The binder, a nanobody, covered an acidic surface of small ribosomal subunit protein eS6 from Halogranum: an exposed strand edge, short helical stretches with hydrophobic side chains, and loops rich in aspartate and glutamate. All structures and changes in binding described here came from computation, not experiment.

Target sequence: MADFKVVVADPDSGNTYQVDVDGQDANRFLGRSIGEEVDGAAVGLDEFTLELTGGSDKAGRPMRKDIAGPNLKEVLLEGGVGYEPSRDGERKRITVRGREVSEETVQINVKALGDGDVATALGEGDAEDEGEDADE

Starting nanobody: EVQLVESGGGLVQAGGSLRLSCAASGFTFSTLIMYWYRQAPGKEREWVAAIRAGGRTDYADSVKGRFTISRDNSKNTVYLQMNSLKPEDTAVYYCNVLARTPSGSYRRYWGQGTQVTVSS

Modelled complex:
Amino acid sequence: MADFKVVVADPDSGNTYQVDVDGQDANRFLGRSIGEEVDGAAVGLDEFTLELTGGSDKAGRPMRKDIAGPNLKEVLLEGGVGYEPSRDGERKRITVRGREVSEETVQINVKALGDGDVATALGEGDAEDEGEDADE
Amino acid sequence: EVQLVESGGGLVQAGGSLRLSCAASGFTFSTLIMYWYRQAPGKEREWVAAIRAGGRTDYADSVKGRFTISRDNSKNTVYLQMNSLKPEDTAVYYCNVLARTPSGSYRRYWGQGTQVTVSS
Repeated sequence: MADFKVVVADPDSGNTYQVDVDGQDANRFLGRSIGEEVDGAAVGLDEFTLELTGGSDKAGRPMRKDIAGPNLKEVLLEGGVGYEPSRDGERKRITVRGREVSEETVQINVKALGDGDVATALGEGDAEDEGEDADE
Repeated sequence: EVQLVESGGGLVQAGGSLRLSCAASGFTFSTLIMYWYRQAPGKEREWVAAIRAGGRTDYADSVKGRFTISRDNSKNTVYLQMNSLKPEDTAVYYCNVLARTPSGSYRRYWGQGTQVTVSS
């Protein structure tokens, strides 16, 4: 059963919120890739759509949009200025995770797309909405 | 820690009524939005109704005018009055809340659900 930490960025406020998801909510993320959208209902943000922007796996390896699928891949990083021995062939190999969310994923980074305020949708601002006398 | 316990489900004929209850504990009930969802066999859970801390309510189009959500903050209980029930209302009904964990993250908490069966 998948269990993710979903980090929701609100681009309008600049704040981020961490939502722990499991069960059917987590299943909505399986198989989705960086750049794709998931219904915000998966994290309790029904008014929003979430765009996947990144993530990491159990070992902290980052997901990369340019690598298809959910599997590990060694990628070559080109050296910067100061590489002494060879010109084009000298690169550093690192292991990264592909762009697709899997059960190996632990953290999923998303941004909230929608017209509402994310903090209000999470219940942080509801007291101001309750100016009515509802208990009569 | 957070607990939600639904009750009040059962078998009812079409056109009938049921009142569901959800007893809540382990969080500050009076400040949070409480929700009802339902899940019919073979379908995804769907939102039914919400009630905000101040009592403002919202409903899915399919239940507007037939269902009423309410809350009693003194009893930490949210209710769903379901009138004019139809066979398509047959589902397991869940209450839920999105609440902050001790670590500061948010989590959706669900009850175990209560079965509503509407016979024709």

Residues are numbered sequentially along each chain, without an antibody numbering scheme. Each round mutated the incumbent, the best nanobody so far.

## Round 1: p.Gly54Asp/p.Leu98Phe/p.Tyr106Asp

Gly54 in CDR2 grazed target Ala134, and Leu98 in CDR3 rested against target Leu122. Tyr106, also in CDR3, paired its backbone with target Gln18 and Asp20, lay against Val19, Leu122 and Glu124, and hydrogen-bonded to Glu124. The variant came out behind in the prediction. It had no reliable pose, perhaps because a carboxylate suited the ring's greasy, acidic surroundings poorly.

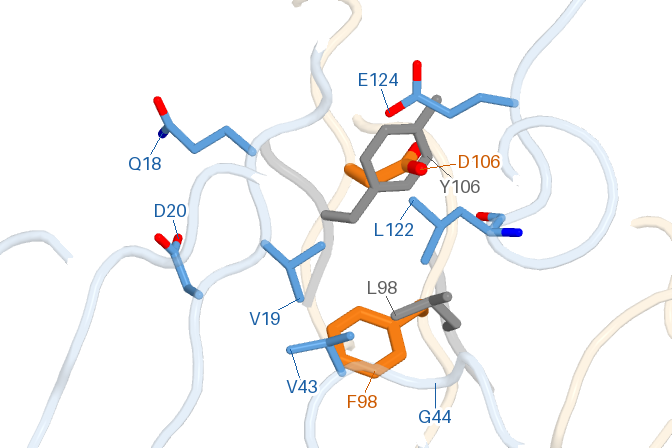
The p.Tyr106Asp/p.Leu98Phe mutations (old side chains gray, new orange), with target residues including Val19, Leu122 and Glu124 in blue. These views use one predicted model apiece and draw its polar contacts as dashes; a bond that most other predictions lack is treated as absent in the text.

## Round 2: p.Tyr35His/p.Arg107Asp

Tyr35 in CDR1 brushed target Ala121, while Arg107 in CDR3 formed a salt bridge with target Asp22. In the prediction, this pair fell behind the starting design. The variant could not be placed confidently; repulsion from Asp22 was a plausible cause.

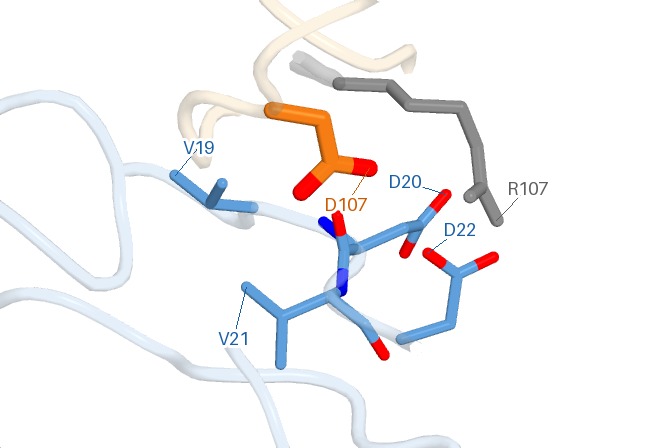
The p.Arg107Asp mutation, overlaid on the earlier pose, beside target Asp20 and Asp22.

## Round 3: p.Tyr106Phe

This mutation removed the hydroxyl from Tyr106, which had hydrogen-bonded to target Glu124. The variant came out ahead in the prediction and became the incumbent. Phe106 lost that bond but kept the backbone pairing and packing, while binder Tyr35 gained contacts with target Gly44 and Asp46. The ring apparently mattered more than its polar tip, which is costly to remove from water.

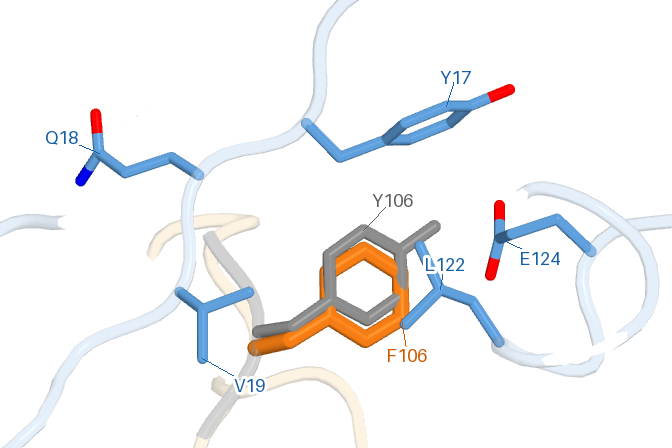
The p.Tyr106Phe mutation among target Tyr17, Val19, Leu122 and Glu124.

## Round 4: p.Leu32Gln/p.Pro102Glu/p.Phe106Tyr

Leu32 in CDR1 skimmed target Leu122 and Gly123, Pro102 in CDR3 had no lasting contact, and Phe106 lay against target Val19, Leu122 and Glu124. The prediction put the combination behind. Gln32 hydrogen-bonded to target Leu122's backbone, Glu102 found no partner, and Tyr106 regained its bond to Glu124. Undoing round 3, or adding negative charge, may have been responsible.

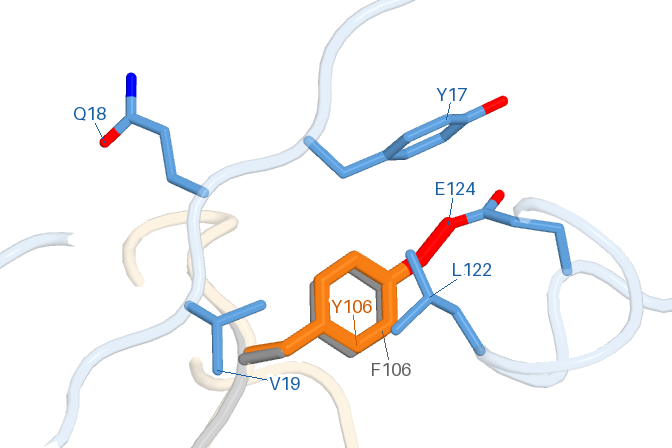
The p.Phe106Tyr mutation beside target Val19, Leu122 and Glu124.

## Round 5: p.Arg52Tyr

Arg52 in CDR2 made a salt bridge with target Glu47. Tyrosine there came out behind in the prediction. It lay against Glu47 and hydrogen-bonded to it, which probably did not repay the lost charge pair.

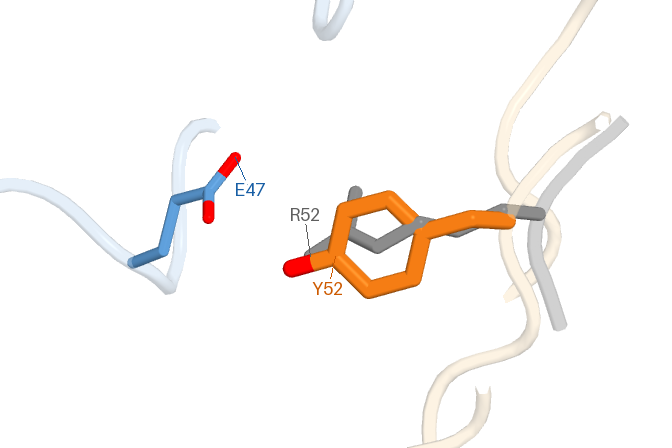
The p.Arg52Tyr mutation next to target Glu47.

## Round 6: p.Phe106Met/p.Arg108Ile

Phe106 sat against target Val19 and Leu122, while Arg108 in CDR3 held target Asp25 by a salt bridge and Ala41's backbone by a hydrogen bond. Replacing both left the variant far behind in the prediction. No dependable pose emerged, and losing either the flat ring or the positive charge could have explained it.

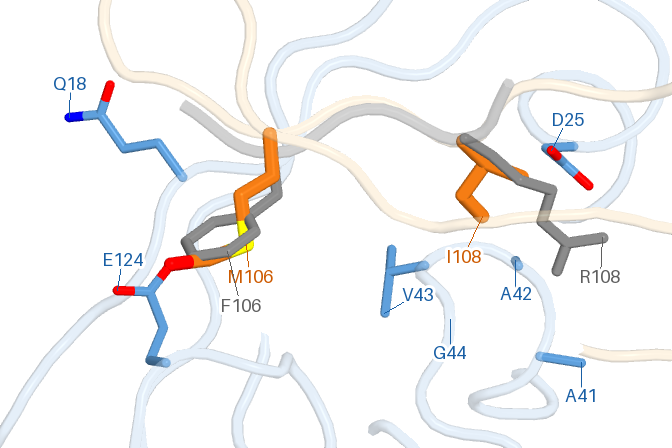
The p.Phe106Met/p.Arg108Ile mutations with target Gln18, Asp25, Ala41 and Glu124.

## Round 7: p.Leu32Tyr

Leu32 only just reached target Leu122 and Gly123. Its aromatic replacement finished behind in the prediction. Tyr32 made no steady contact, binder Ile33 and Arg52 found new partners, and Tyr35 lost target Gly44 and Asp46. The bulkier residue may have shifted the interface unfavorably.

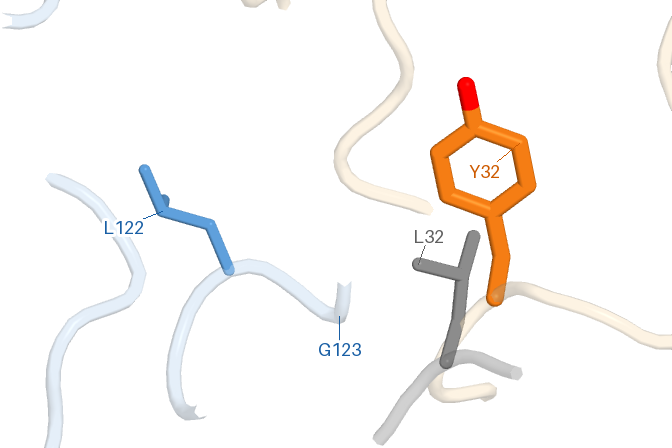
The p.Leu32Tyr mutation near target Leu122 and Gly123.

## Round 8: p.Leu32Trp/p.Thr101Tyr/p.Arg107Gly

Leu32 lightly touched target Leu122 and Gly123, Thr101 in CDR3 grazed target Asp20, and Arg107 paired with target Asp22. The prediction placed this variant far behind, with no trustworthy pose. Two large rings might have crowded the interface, while glycine removed a charge and perhaps loosened CDR3.

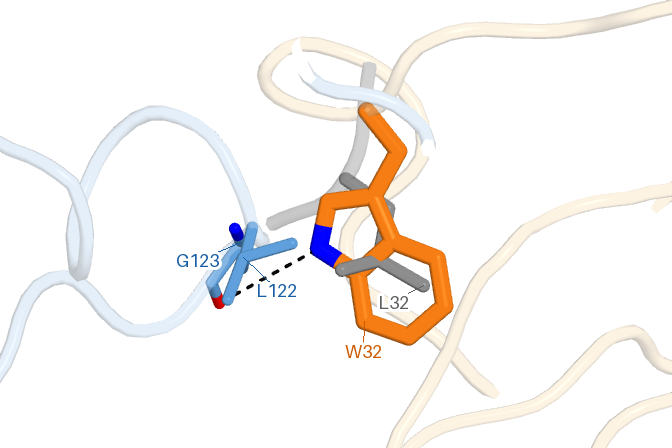
The p.Leu32Trp mutation with target Leu122 and Gly123.

## Round 9: p.Leu32Gln/p.Leu98Val

Leu32 still skimmed target Leu122 and Gly123, whereas Leu98 pressed against target Val43, Gly44, Leu45 and Leu122. Together the mutations came out far ahead in the prediction, and both joined Phe106 in the incumbent. Gln32 hydrogen-bonded to target Leu122's backbone, Val98 packed only against target Gly44, and Arg52 gained a salt bridge with target Asp46. The smaller valine may have let the surfaces settle together, although neither mutation was tested alone.

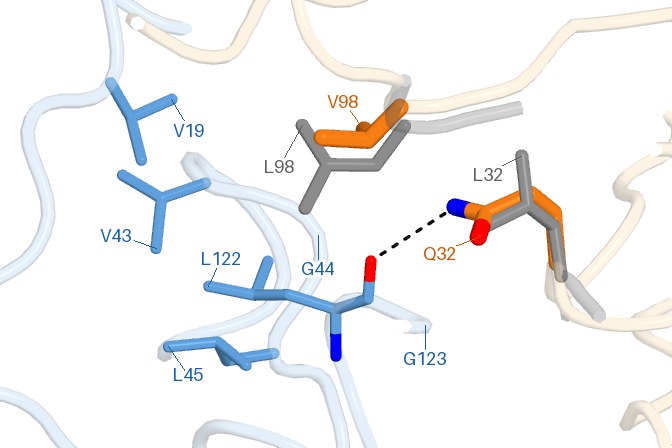
The p.Leu32Gln/p.Leu98Val mutations with target Val43, Gly44, Leu45 and Leu122.

## Round 10: p.Tyr35Val/p.Phe106Thr

Tyr35 hydrogen-bonded to target Gly44's backbone, and Phe106 covered target Val19, Leu122 and Glu124. With both rings replaced, the design dropped far behind in the prediction. Its placement was uncertain; the short, branched side chains probably left gaps.

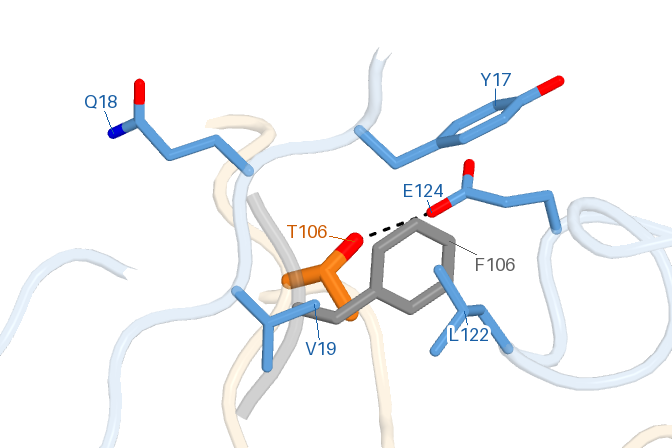
The p.Phe106Thr mutation among target Val19, Leu122 and Glu124.

## Round 11: p.Tyr35Phe/p.Arg52Tyr/p.Asp58Lys

Tyr35 bonded to target Gly44's backbone. In CDR2, Arg52 formed salt bridges with target Asp46 and Glu47, and Asp58 sat near those same acids. This trio came out ahead in the prediction and was carried forward.

Phe35 rested on target Gly44, Tyr52 hydrogen-bonded to target Asp46 and lay against Glu47 and Glu130, and Lys58 formed salt bridges with target Asp46 and Glu47. Since Tyr52 alone had lost in round 5, Lys58 plausibly took over arginine's role while relieving repulsion, but its contribution was not isolated.

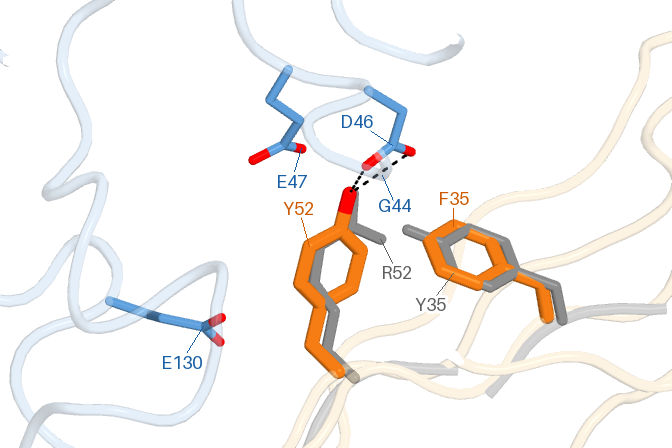
The p.Tyr35Phe/p.Arg52Tyr mutations with target Gly44, Asp46, Glu47 and Glu130.

## Round 12: p.Ser105Arg/p.Arg107Ile

Ser105 in CDR3 touched target Gln18 and hydrogen-bonded to Asp20; Arg107 now only brushed target Asp20 and Asp22. The pair ended up behind in the prediction. Arg105 gained a salt bridge with Asp20, and Ile107 packed against the same residue, so the contacts did not explain the loss.

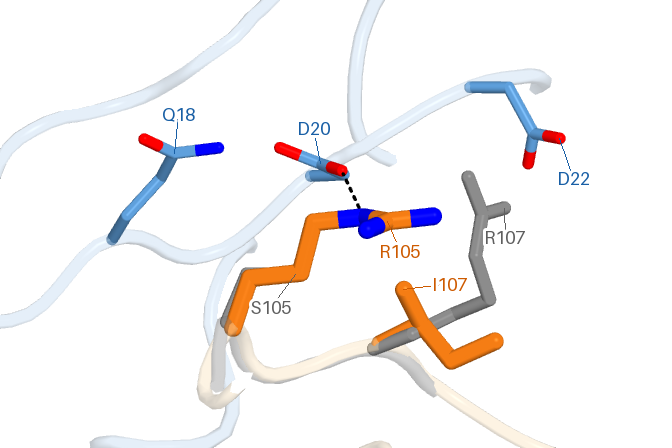
The p.Ser105Arg/p.Arg107Ile mutations along target Gln18, Asp20 and Asp22.

## Round 13: p.Tyr52Gly/p.Phe106Leu/p.Arg107Asp

Tyr52 contacted target Asp46, Glu47 and Glu130; Phe106 nestled among target Tyr17, Val19, Leu122 and Glu124; Arg107 grazed target Asp20 and Asp22. In the prediction, the variant came out far behind. It lacked a reliable pose, possibly because two rings were gone and a new acid faced the target's aspartates.

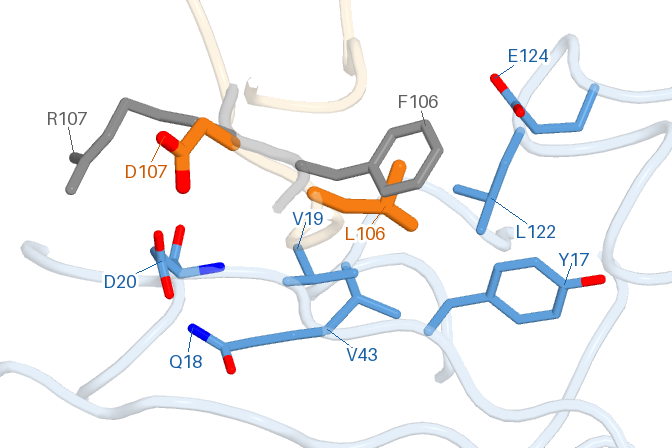
The p.Phe106Leu/p.Arg107Asp mutations, overlaid on the earlier pose, with target Val19, Asp20 and Leu122.

## Round 14: p.Ile33Gly/p.Ser105Thr

Ile33 in CDR1 leaned on target Ala121, and Ser105 met target Gln18 and Asp20. The prediction left this variant far behind. Thr105 kept serine's contacts, but Gly33 had no steady partner. Binder Phe35 lost target Gly44, and Lys58 its bridge to target Asp46, although Arg107 gained one to Asp20. Losing isoleucine's support seemed the likelier cause.

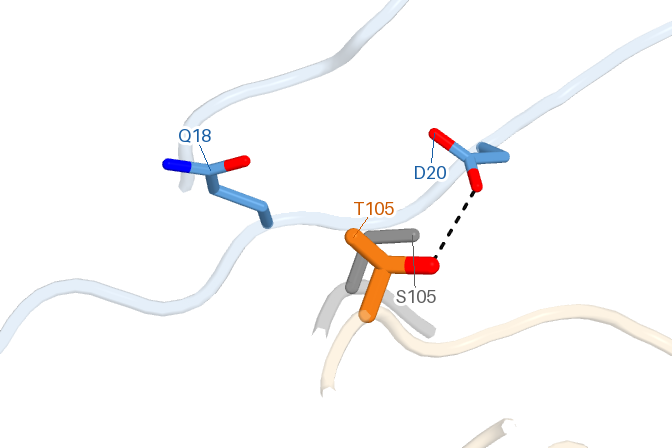
The p.Ser105Thr mutation beside target Gln18 and Asp20.

## Round 15: p.Arg108Met

Arg108 paired with target Asp25 and hydrogen-bonded to Ala41's backbone. This single mutation came out far behind in the prediction. Met108 lay against target Asp25, Val43 and Gly44 but made neither polar bond. Those bonds were apparently hard to replace, even though binder Arg45 picked up a salt bridge with Asp25.

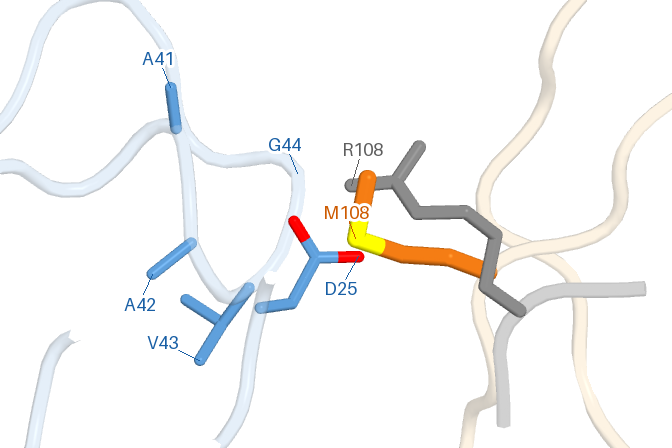
The p.Arg108Met mutation with target Asp25, Ala41, Val43 and Gly44.

## What the predictions favored

The best design was the incumbent from round 11, p.Leu32Gln/p.Tyr35Phe/p.Arg52Tyr/p.Asp58Lys/p.Leu98Val/p.Tyr106Phe. It came out far ahead of the start in the prediction, with a confidently modelled interface.

Final nanobody: EVQLVESGGGLVQAGGSLRLSCAASGFTFSTQIMFWYRQAPGKEREWVAAIYAGGRTKYADSVKGRFTISRDNSKNTVYLQMNSLKPEDTAVYYCNVVARTPSGSFRRYWGQGTQVTVSS

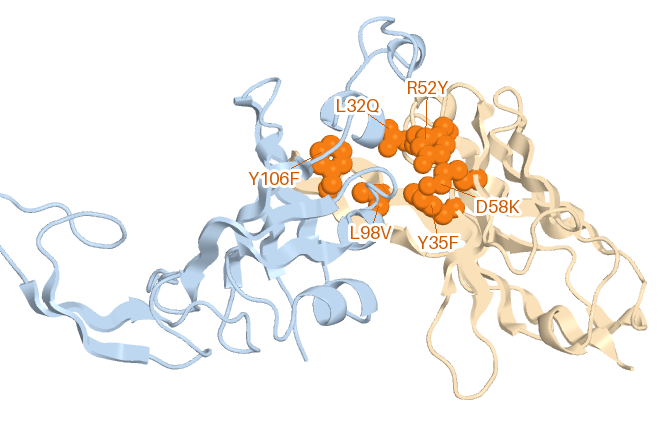
The final complex, with the target pale blue, the binder pale orange and the mutated side chains as orange spheres.

The predictions favored a CDR3 paired with the target's strand edge, with phenylalanine at binder position 106 against target Val19 and Leu122, and arginine at 108 reaching target Asp25 and Ala41. Single mutations supported both choices. They also favored a positive CDR2 residue facing target Asp46 and Glu47, ultimately Lys58 alongside Tyr52. Evidence from combinations pointed to a hydrogen-bonding Gln32, hydrophobic Ile33, aromatic Phe35 and compact Val98 on the binder.

The predictions disfavored large rings at position 32 and removing Arg52 without a replacement charge nearby. Variants that added acids, replaced Arg107 or put a nonaromatic residue at 106 also always fell behind, although each carried other mutations too.